The target is the NinB protein from Pantoea.

Target sequence: MNIPPQGIRLTSQNFITVSESISEDLRRGRSFRLRLEPWSERRTLSQNALFHLWMKELSDFLIKRGRSQCSPEWCKDAMKFTFLGFETNTYTDVKTGAQIERESLRMTSKLRASEMHHFMTQVQSWSLDIGCFLKVPATSEFFELSRKQEE

Starting minibinder sequence: MKEKKLKLSKDDISLLQFYFFMKGVDPPEGLIKNDDKITREEAEEMLEFVEEELKKEPTKRARVMYRILKEALKQ

This is the structural model for those sequences.
């Protein structure tokens, strides 16, 4: 049995055939390393991955317009500041015993998929208003969620 | 004669930059230079703007800016 570099798609329809072929090779004294992974025809670009690409695009756009401080990380935090806002953390001042509240930017890693889609829609709308067109690949979770909402 | 600048954390400088950027308002020059220092005059200008914004609408973003600037002006 010749194993292609991309592996073999194992389904309920071909399992017995593949197993019989492997069994024959094992009987002949061949050995294998078996790896089982969920099959994907294409990797769908996650919302988080697309958002990071968008921050690079936005950074390049703003830097070209003379805003040299607008690194991708700066842009990411600017979008979080603008559209997600803050969360409040409480801790105790060791000198006085008083409760102190401090605000920090919300993390995108804690958003549900629908919340992340809404956030990214706001980012896309804002960037379009300033003339920065953020690319949306057809093979992305953001594109898929946008299409479902329109339905 | 050297003017003493107020020292802020890099995070606080970035948050002030984001606020003025979000509002579409030109910030003081010291804020643009991505430096960890601003003049007292620049801090007071920003505080005035934030105070007006708080009168219009007391958002959490504006309250955070107010705290940052008030703490800086205590230096």
């Amino acid at each position: 049995m010749n194993i292609p570099p991309q592996g073999i798609r194992l389904t309920s329809q071909n399992f017995i055939t593949v197993s019989e072929s492997i069994s024959e090779d094992l009987r002949r004294g061949r050995s294998f390393r078996l790896r089982l992974e969920p099959w994907s025809e294409r990797r769908t670009l996650s919302q988080n991955a697309l958002f990071h690409l968008w921050m690079k695009e936005l950074s390049d756009f703003l830097i070209k317009r003379g805003r040299s401080q607008c690194s991708p990380e700066w842009c990411k935090d600017a979008m979080k500041f603008t559209f997600l806002g803050f969360e409040t953390n409480t801790y105790t001042d060791v000198k006085t015993g008083a409760q102190i509240e401090r605000e920090s930017l919300r993390m995108t890693s804690k958003l549900r998929a629908s919340e992340m889609h809404h956030f990214m829609t706001q980012v896309q709308s804002w960037s379009l208003d300033i003339g920065c067109f953020l690319k949306v690949p057809a093979t992305s979770e953001f594109f898929e969620l946008s299409r479902k909402q329109e339905e | 004669m050297k003017e003493k600048k107020l020292k802020l954390s890099k995070d606080d400088i970035s948050l002030l930059q984001f606020y003025f950027f979000m509002k579409g308002v030109d910030p003081p020059e010291g804020l643009i230079k991505n430096d960890d220092k601003i003049t007292r005059e620049e801090a007071e200008e920003m505080l005035e703007f934030v105070e007006e914004e708080l009168k219009k609408e007391p958002t959490k973003r504006a309250r955070v800016m107010y705290r940052i600037l008030k703490e800086a002006l205590k230096q």

Every structure and binding outcome here comes from computation, and none has been measured.

## Variant 1: leucine 15 to phenylalanine

Mutating leucine 15 to phenylalanine, in the binder's first helix, raises predicted affinity. Leucine lies against the target's Phe81, Phe86 and Leu105; the ring keeps these partners and also reaches Glu103. A larger, aromatic side chain probably fills this hydrophobic patch better, although neighbouring contacts shift too. This variant becomes the incumbent, the best design so far and the basis for further mutation.

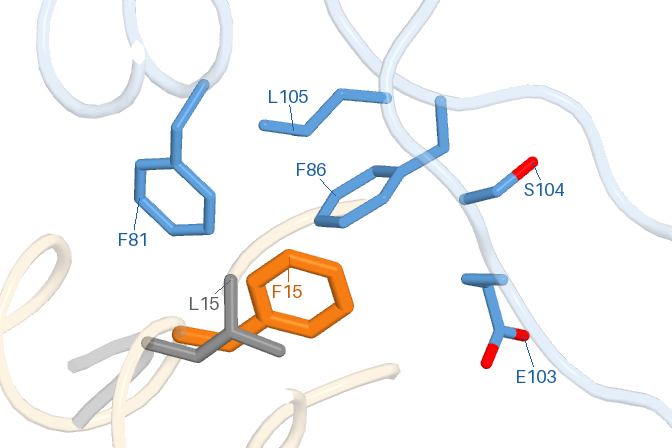
Leucine 15 (gray) to phenylalanine (orange), with target residues including Phe81, Phe86 and Leu105 in blue. Dashes in these pictures mark polar contacts in a single prediction; the text goes by what most predictions agree on, which may be fewer bonds.

## Variant 2: methionine 65 to lysine

With methionine 65 to lysine, in the fourth helix, the design is predicted to bind far more weakly. Methionine rests on the target's Phe81, whereas the mutant cannot be placed reliably on the target. Burying a charge beside that ring is a plausible cost.

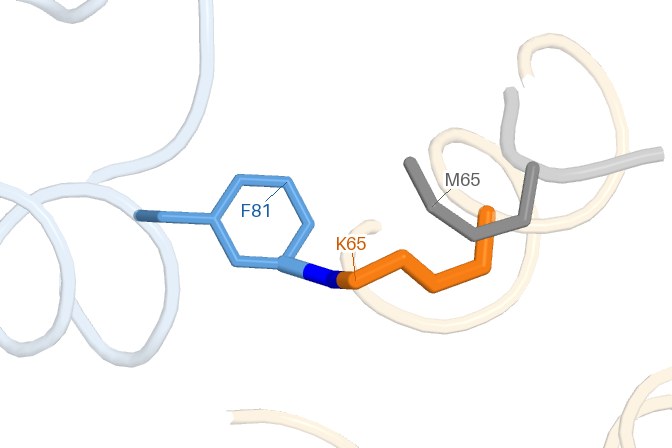
Methionine 65 to lysine, beside the target's Phe81.

## Variant 3: phenylalanine 18 to asparagine

Predicted affinity is much lower for phenylalanine 18 to asparagine. In the incumbent, this first-helix ring spans Trp74, Asp77, Ala78 and Phe81 on a target helix. The mutant has no trustworthy modelled complex, but a small polar amide seems a poor cover for so broad a surface.

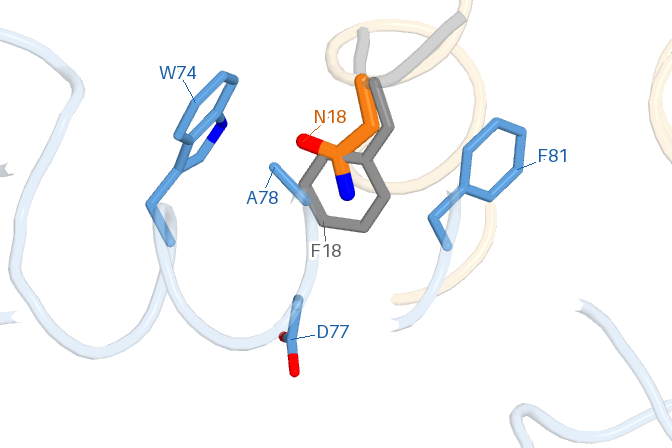
Phenylalanine 18 to asparagine, with the target's Trp74, Asp77, Ala78 and Phe81.

## Variant 4: tyrosine 19 to phenylalanine

Tyrosine 19 to phenylalanine, also in the first helix, leaves predicted affinity about the same. Either ring sits against the target's Phe81, so the hydroxyl appears dispensable. The binder's Arg61 loses its hydrogen bond to the Phe81 backbone at no evident cost. The incumbent keeps tyrosine.

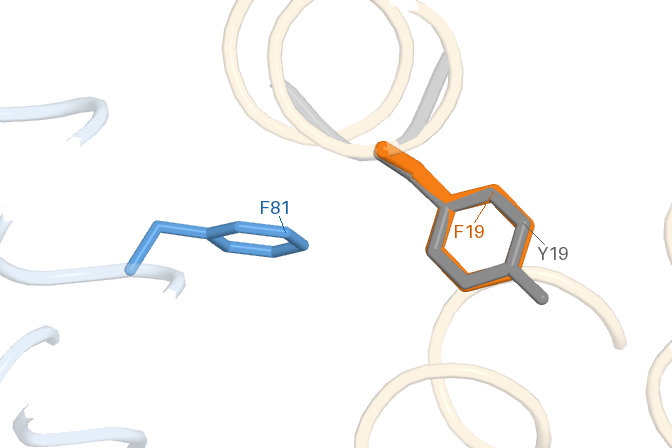
Tyrosine 19 to phenylalanine, next to the target's Phe81.

## Variant 5: phenylalanine 18 to leucine

Changing phenylalanine 18 to leucine lowers predicted affinity sharply. The ring's contacts from target Trp74 to Phe81 give way to an uncertain binding arrangement. Leucine is nonpolar too, which suggests that hydrophobicity alone is not enough here.

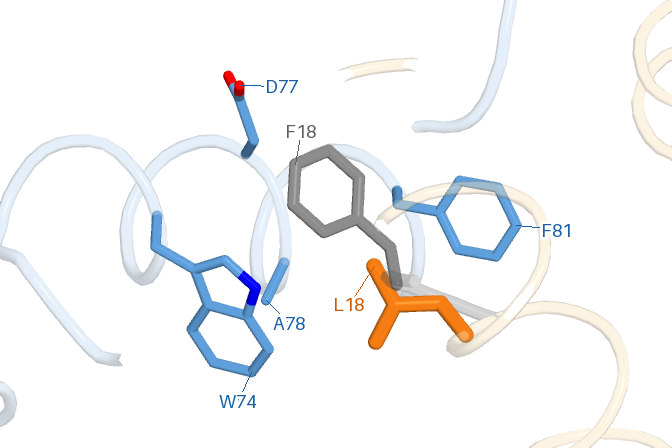
Phenylalanine 18 to leucine, among target residues Trp74, Asp77, Ala78 and Phe81.

## Variant 6: phenylalanine 18 to isoleucine

The variant with phenylalanine 18 to isoleucine is predicted to bind more weakly. Its placement is too uncertain to read contacts from, so the milder penalty relative to leucine is unexplained. Presumably neither isomer reproduces the flat face that phenylalanine offers the target helix.

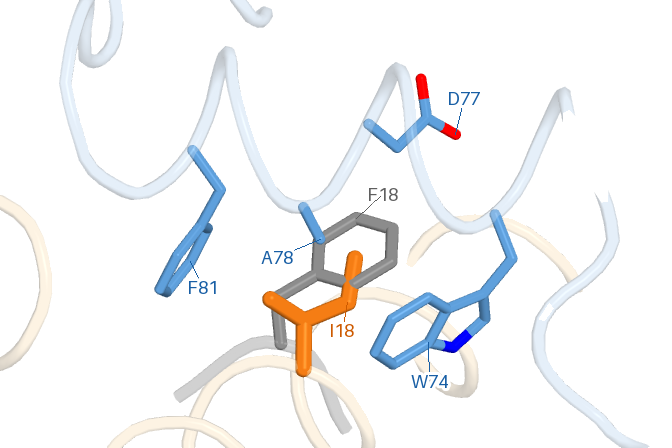
Phenylalanine 18 to isoleucine, with the target's Trp74, Asp77, Ala78 and Phe81.

## Variant 7: arginine 61 to proline

Arginine 61 to proline, in the fourth helix, gives lower predicted affinity. Arginine lies along the target's Phe81 and Thr82 and hydrogen-bonds to their backbone, while proline only grazes Phe81 and Phe86. Proline lacks both the reach and a hydrogen-bond donor, which probably accounts for the loss.

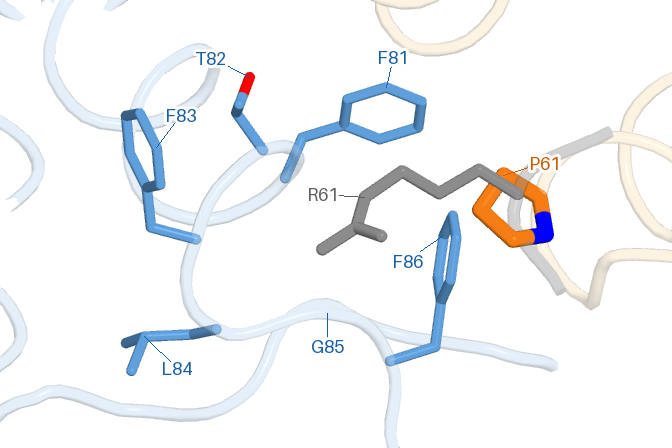
Arginine 61 to proline, beside the target segment from Phe81 to Phe86.

## Variant 8: aspartate 26 to tryptophan

Predicted affinity is essentially unchanged by aspartate 26 to tryptophan, in a binder loop. Aspartate has no lasting contact with the target. Tryptophan leans on the target's Arg67, but the binder's Arg61 loses its hydrogen bond to the backbone of target Phe81. An added contact need not bring a net gain, and the incumbent stands.

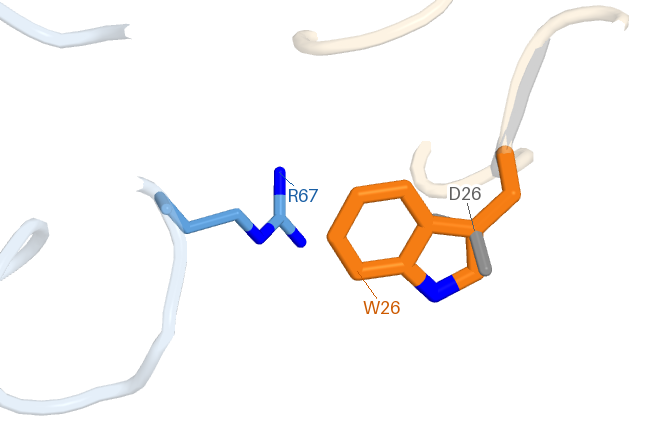
Aspartate 26 to tryptophan, near the target's Arg67.

## Variant 9: tyrosine 19 to threonine

Much weaker binding is predicted for tyrosine 19 to threonine. The ring that meets the target's Phe81 is gone, and no dependable complex emerges. Since phenylalanine is tolerated here, the ring looks like the important part.

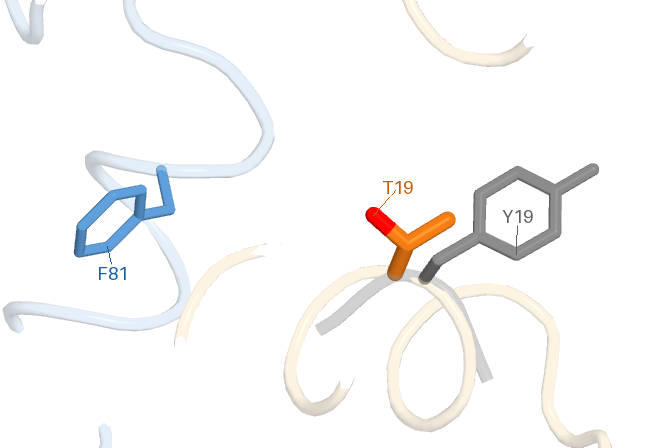
Tyrosine 19 to threonine, with the target's Phe81.

## Variant 10: phenylalanine 18 to tryptophan

For phenylalanine 18 to tryptophan, predicted affinity is lower. Tryptophan keeps the old partners and adds the target's Leu105. Meanwhile the binder's Arg61 trades its packing against target Thr82 for Phe86 and loses its hydrogen bond to the Phe81 backbone. The bulkier ring may disturb the surrounding fit.

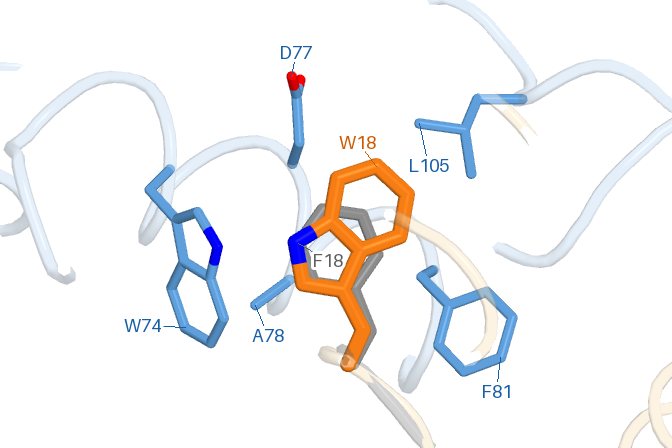
Phenylalanine 18 to tryptophan, with the target's Trp74, Asp77, Ala78, Phe81 and Leu105.

## Variant 11: arginine 61 to lysine

With arginine 61 to lysine, the design is predicted to bind more tightly. Lysine still lies against the target's Phe81 and Thr82, keeping the backbone hydrogen bond to Thr82 but not to Phe81. The contacts do not explain the gain, though the smaller charged tip may fit more easily. Lys61 joins Phe15 in the new incumbent.

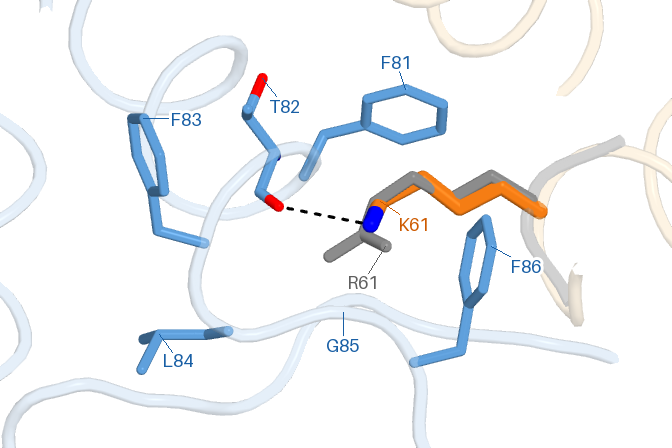
Arginine 61 to lysine, beside target residues Phe81 to Phe86.

## Variant 12: phenylalanine 15 to histidine

Phenylalanine 15 to histidine makes predicted affinity far lower. Both rings touch the target's Phe81, Phe86 and Leu105, so the difference probably lies in their chemistry. Histidine's polar nitrogens would give up water for a patch whose side chains offer no hydrogen bonds in return.

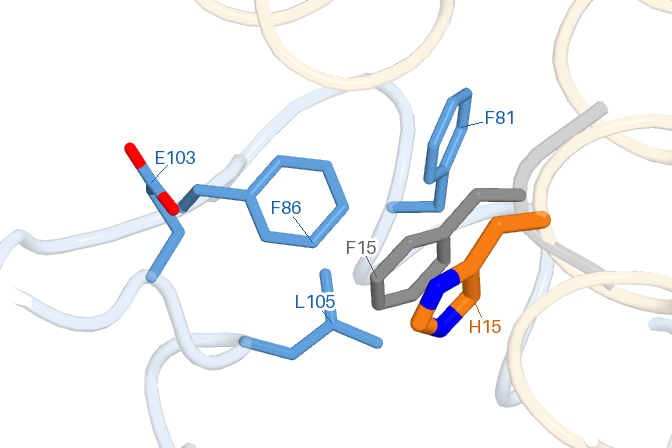
Phenylalanine 15 to histidine, with the target's Phe81, Phe86, Glu103 and Leu105.

## Variant 13: phenylalanine 18 to isoleucine, alongside Lys61

On the updated incumbent, phenylalanine 18 to isoleucine again lowers predicted affinity. This time the contacts can be read: isoleucine meets the same target residues as phenylalanine, but the binder's Phe21 loses touch with the target's Leu62. The branched side chain may seat the first helix less well.

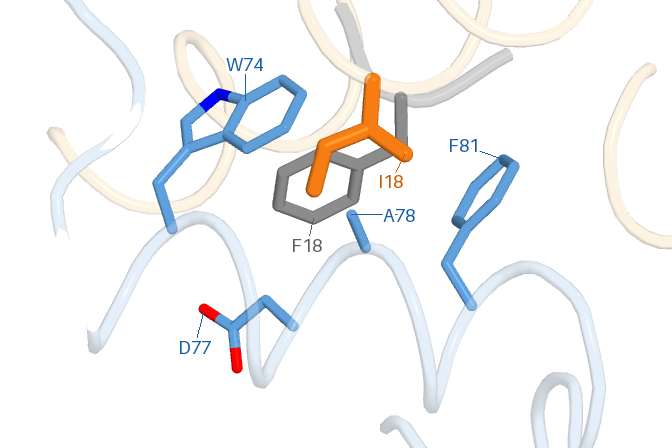
Phenylalanine 18 to isoleucine, among target residues Trp74, Asp77, Ala78 and Phe81.

## Variant 14: lysine 60 to tryptophan

The variant with lysine 60 to tryptophan, in the fourth helix, is expected to bind more weakly. Lysine rests against the target's Phe86, and tryptophan touches Gly85 as well. The wider contact brings no benefit, and the reason for the loss is unclear.

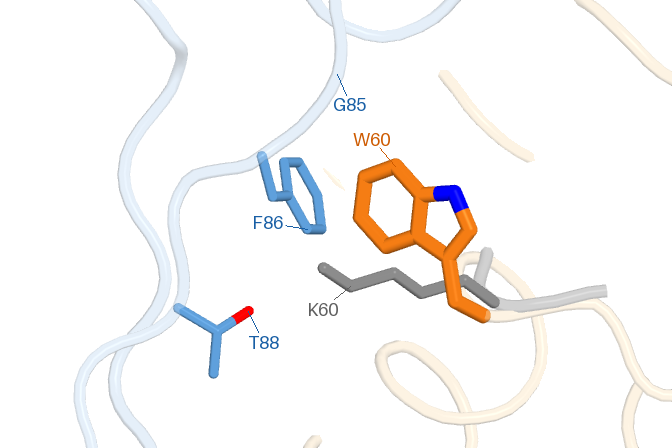
Lysine 60 to tryptophan, near the target's Gly85, Phe86 and Thr88.

## Variant 15: serine 14 to leucine

Predicted affinity is higher for serine 14 to leucine, in the first helix. Serine makes no consistent contact, and leucine only brushes the target's Trp74. Elsewhere, binder Ile32 gains contact with target Gln69, while binder Met22 leaves target Trp126. The benefit may come from extra nonpolar cover near Trp74 or from a small resettling of the binder. Leu14 is carried forward with Phe15 and Lys61.

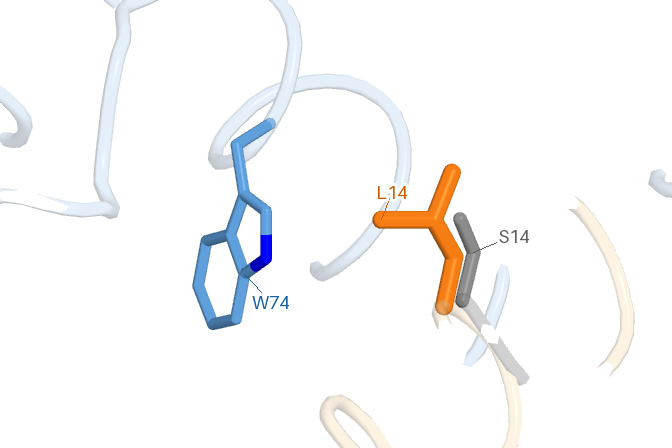
Serine 14 to leucine, beside the target's Trp74.

## Variant 16: phenylalanine 18 to alanine

Mutating phenylalanine 18 to alanine gives much lower predicted affinity. The methyl group still meets the target's Ala78 and Phe81 but cannot reach Trp74 or Asp77, and binder Ile32 parts from target Gln69. The binder's Leu14 closes in on Trp74 and Asp77, and its Gln17 on Trp74, apparently without making up for the ring.

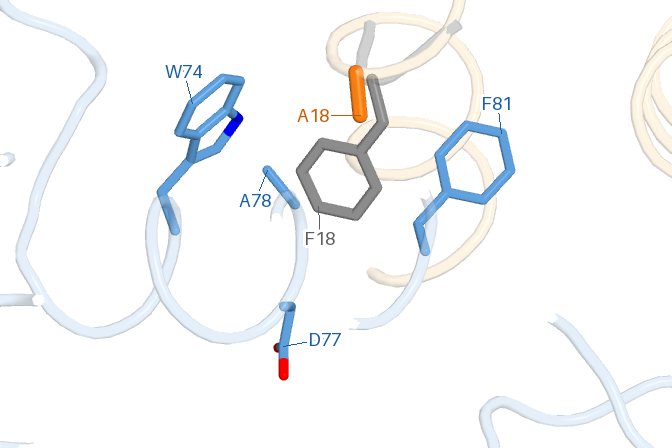
Phenylalanine 18 to alanine, with the target's Trp74, Asp77, Ala78 and Phe81.

## Variant 17: phenylalanine 18 to valine

With phenylalanine 18 to valine, the design is predicted to bind far more weakly. Valine retains the target's Trp74, Ala78 and Phe81 but misses Asp77. Binder Leu14 again settles against Trp74 and Asp77, and binder Ile32 again loses target Gln69. Valine is probably too small for the space.

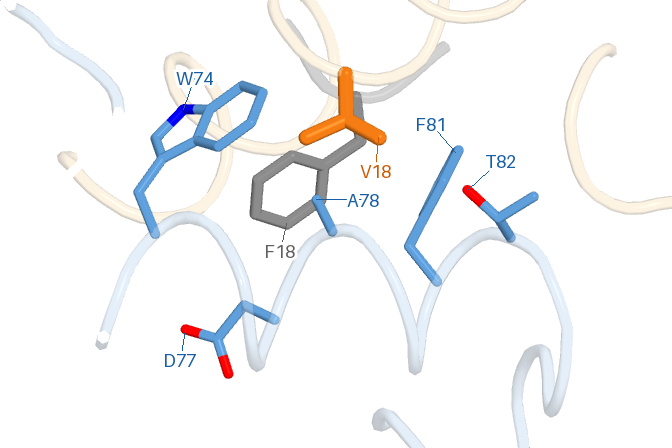
Phenylalanine 18 to valine, with the target's Trp74, Asp77, Ala78, Phe81 and Thr82.

## Variant 18: glutamine 17 to methionine

Glutamine 17 to methionine, in the first helix, lowers predicted affinity greatly. Glutamine hydrogen-bonds to the target's Trp74, whereas methionine only skims Trp74 and Gln69, and the binder's Ile32 loses its Gln69 contact. The two side chains are similar in size, which points to the amide's hydrogen bond as the likely loss.

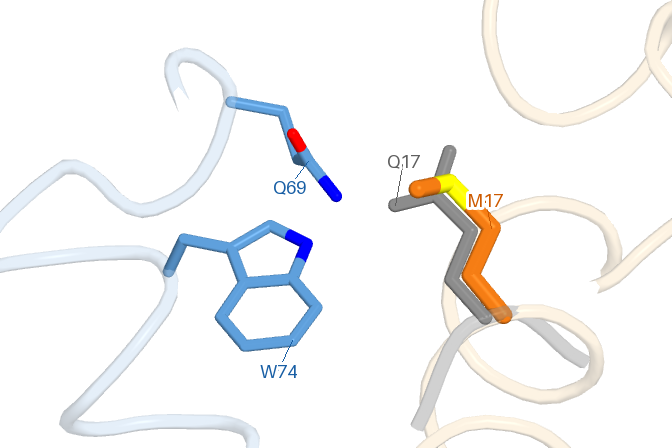
Glutamine 17 to methionine, near the target's Gln69 and Trp74.

## Variant 19: tyrosine 19 to asparagine

For tyrosine 19 to asparagine, predicted affinity is far lower. Tyrosine's contact with the target's Phe81 gives way to a complex too uncertain to interpret. As with threonine, a short polar side chain seems unable to replace the ring.

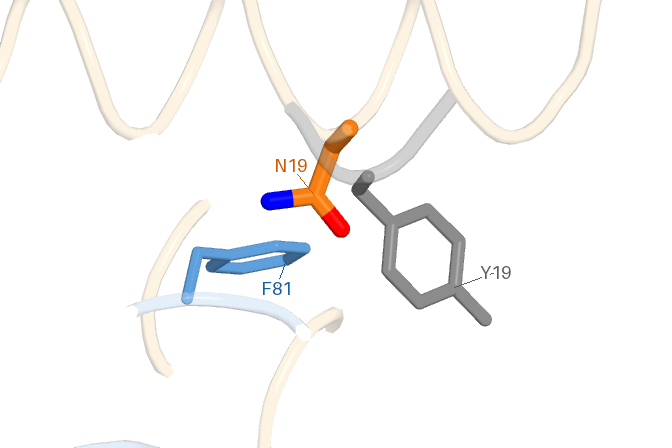
Tyrosine 19 to asparagine, beside the target's Phe81.

## What the predictions favor

The best design is variant 15, which combines serine 14 to leucine, leucine 15 to phenylalanine and arginine 61 to lysine. It is predicted to bind far more tightly than the start, and its interface is modelled with confidence.

Final sequence: MKEKKLKLSKDDILFLQFYFFMKGVDPPEGLIKNDDKITREEAEEMLEFVEEELKKEPTKKARVMYRILKEALKQ

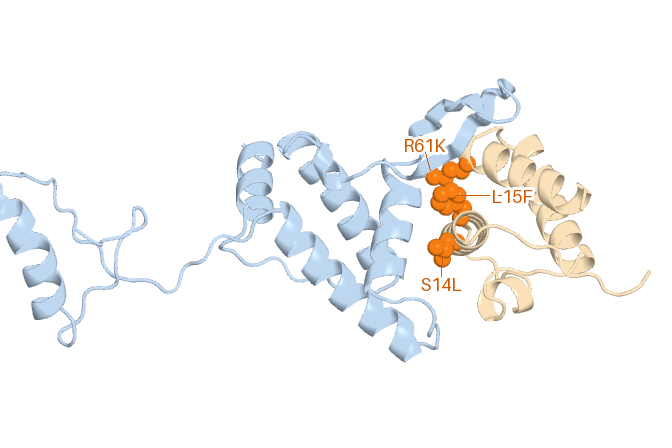
The final complex, with the target in pale blue, the binder in pale orange and side chains that differ from the start as orange spheres.

The predictions favor a binder that surrounds the target's Phe81 with nonpolar side chains. On the binder, this means phenylalanine at 15, also reaching target Phe86 and Leu105; phenylalanine at 18, where every smaller or larger replacement tried does worse; tyrosine or phenylalanine at 19; and methionine rather than lysine at 65.

Around the target's Trp74, they favor a hydrogen-bonding glutamine at binder position 17 and leucine over serine at 14. At binder position 61, a long side chain that can donate a hydrogen bond to the target's Thr82 backbone does best, with lysine ahead of arginine. The binder's Phe21, Ile32 and Val64 add packing, and its Arg67 forms a salt bridge with target Glu103, but no variant tests these positions.

The predictions argue against polar or charged substitutions in the binder's hydrophobic cluster, loss of the rings at 18 and 19, and proline at 61. Bulk alone earns nothing either: tryptophan is neutral at 26, and unfavorable at 18 and at 60, where lysine hydrogen-bonds to the target's Thr88 in the final model.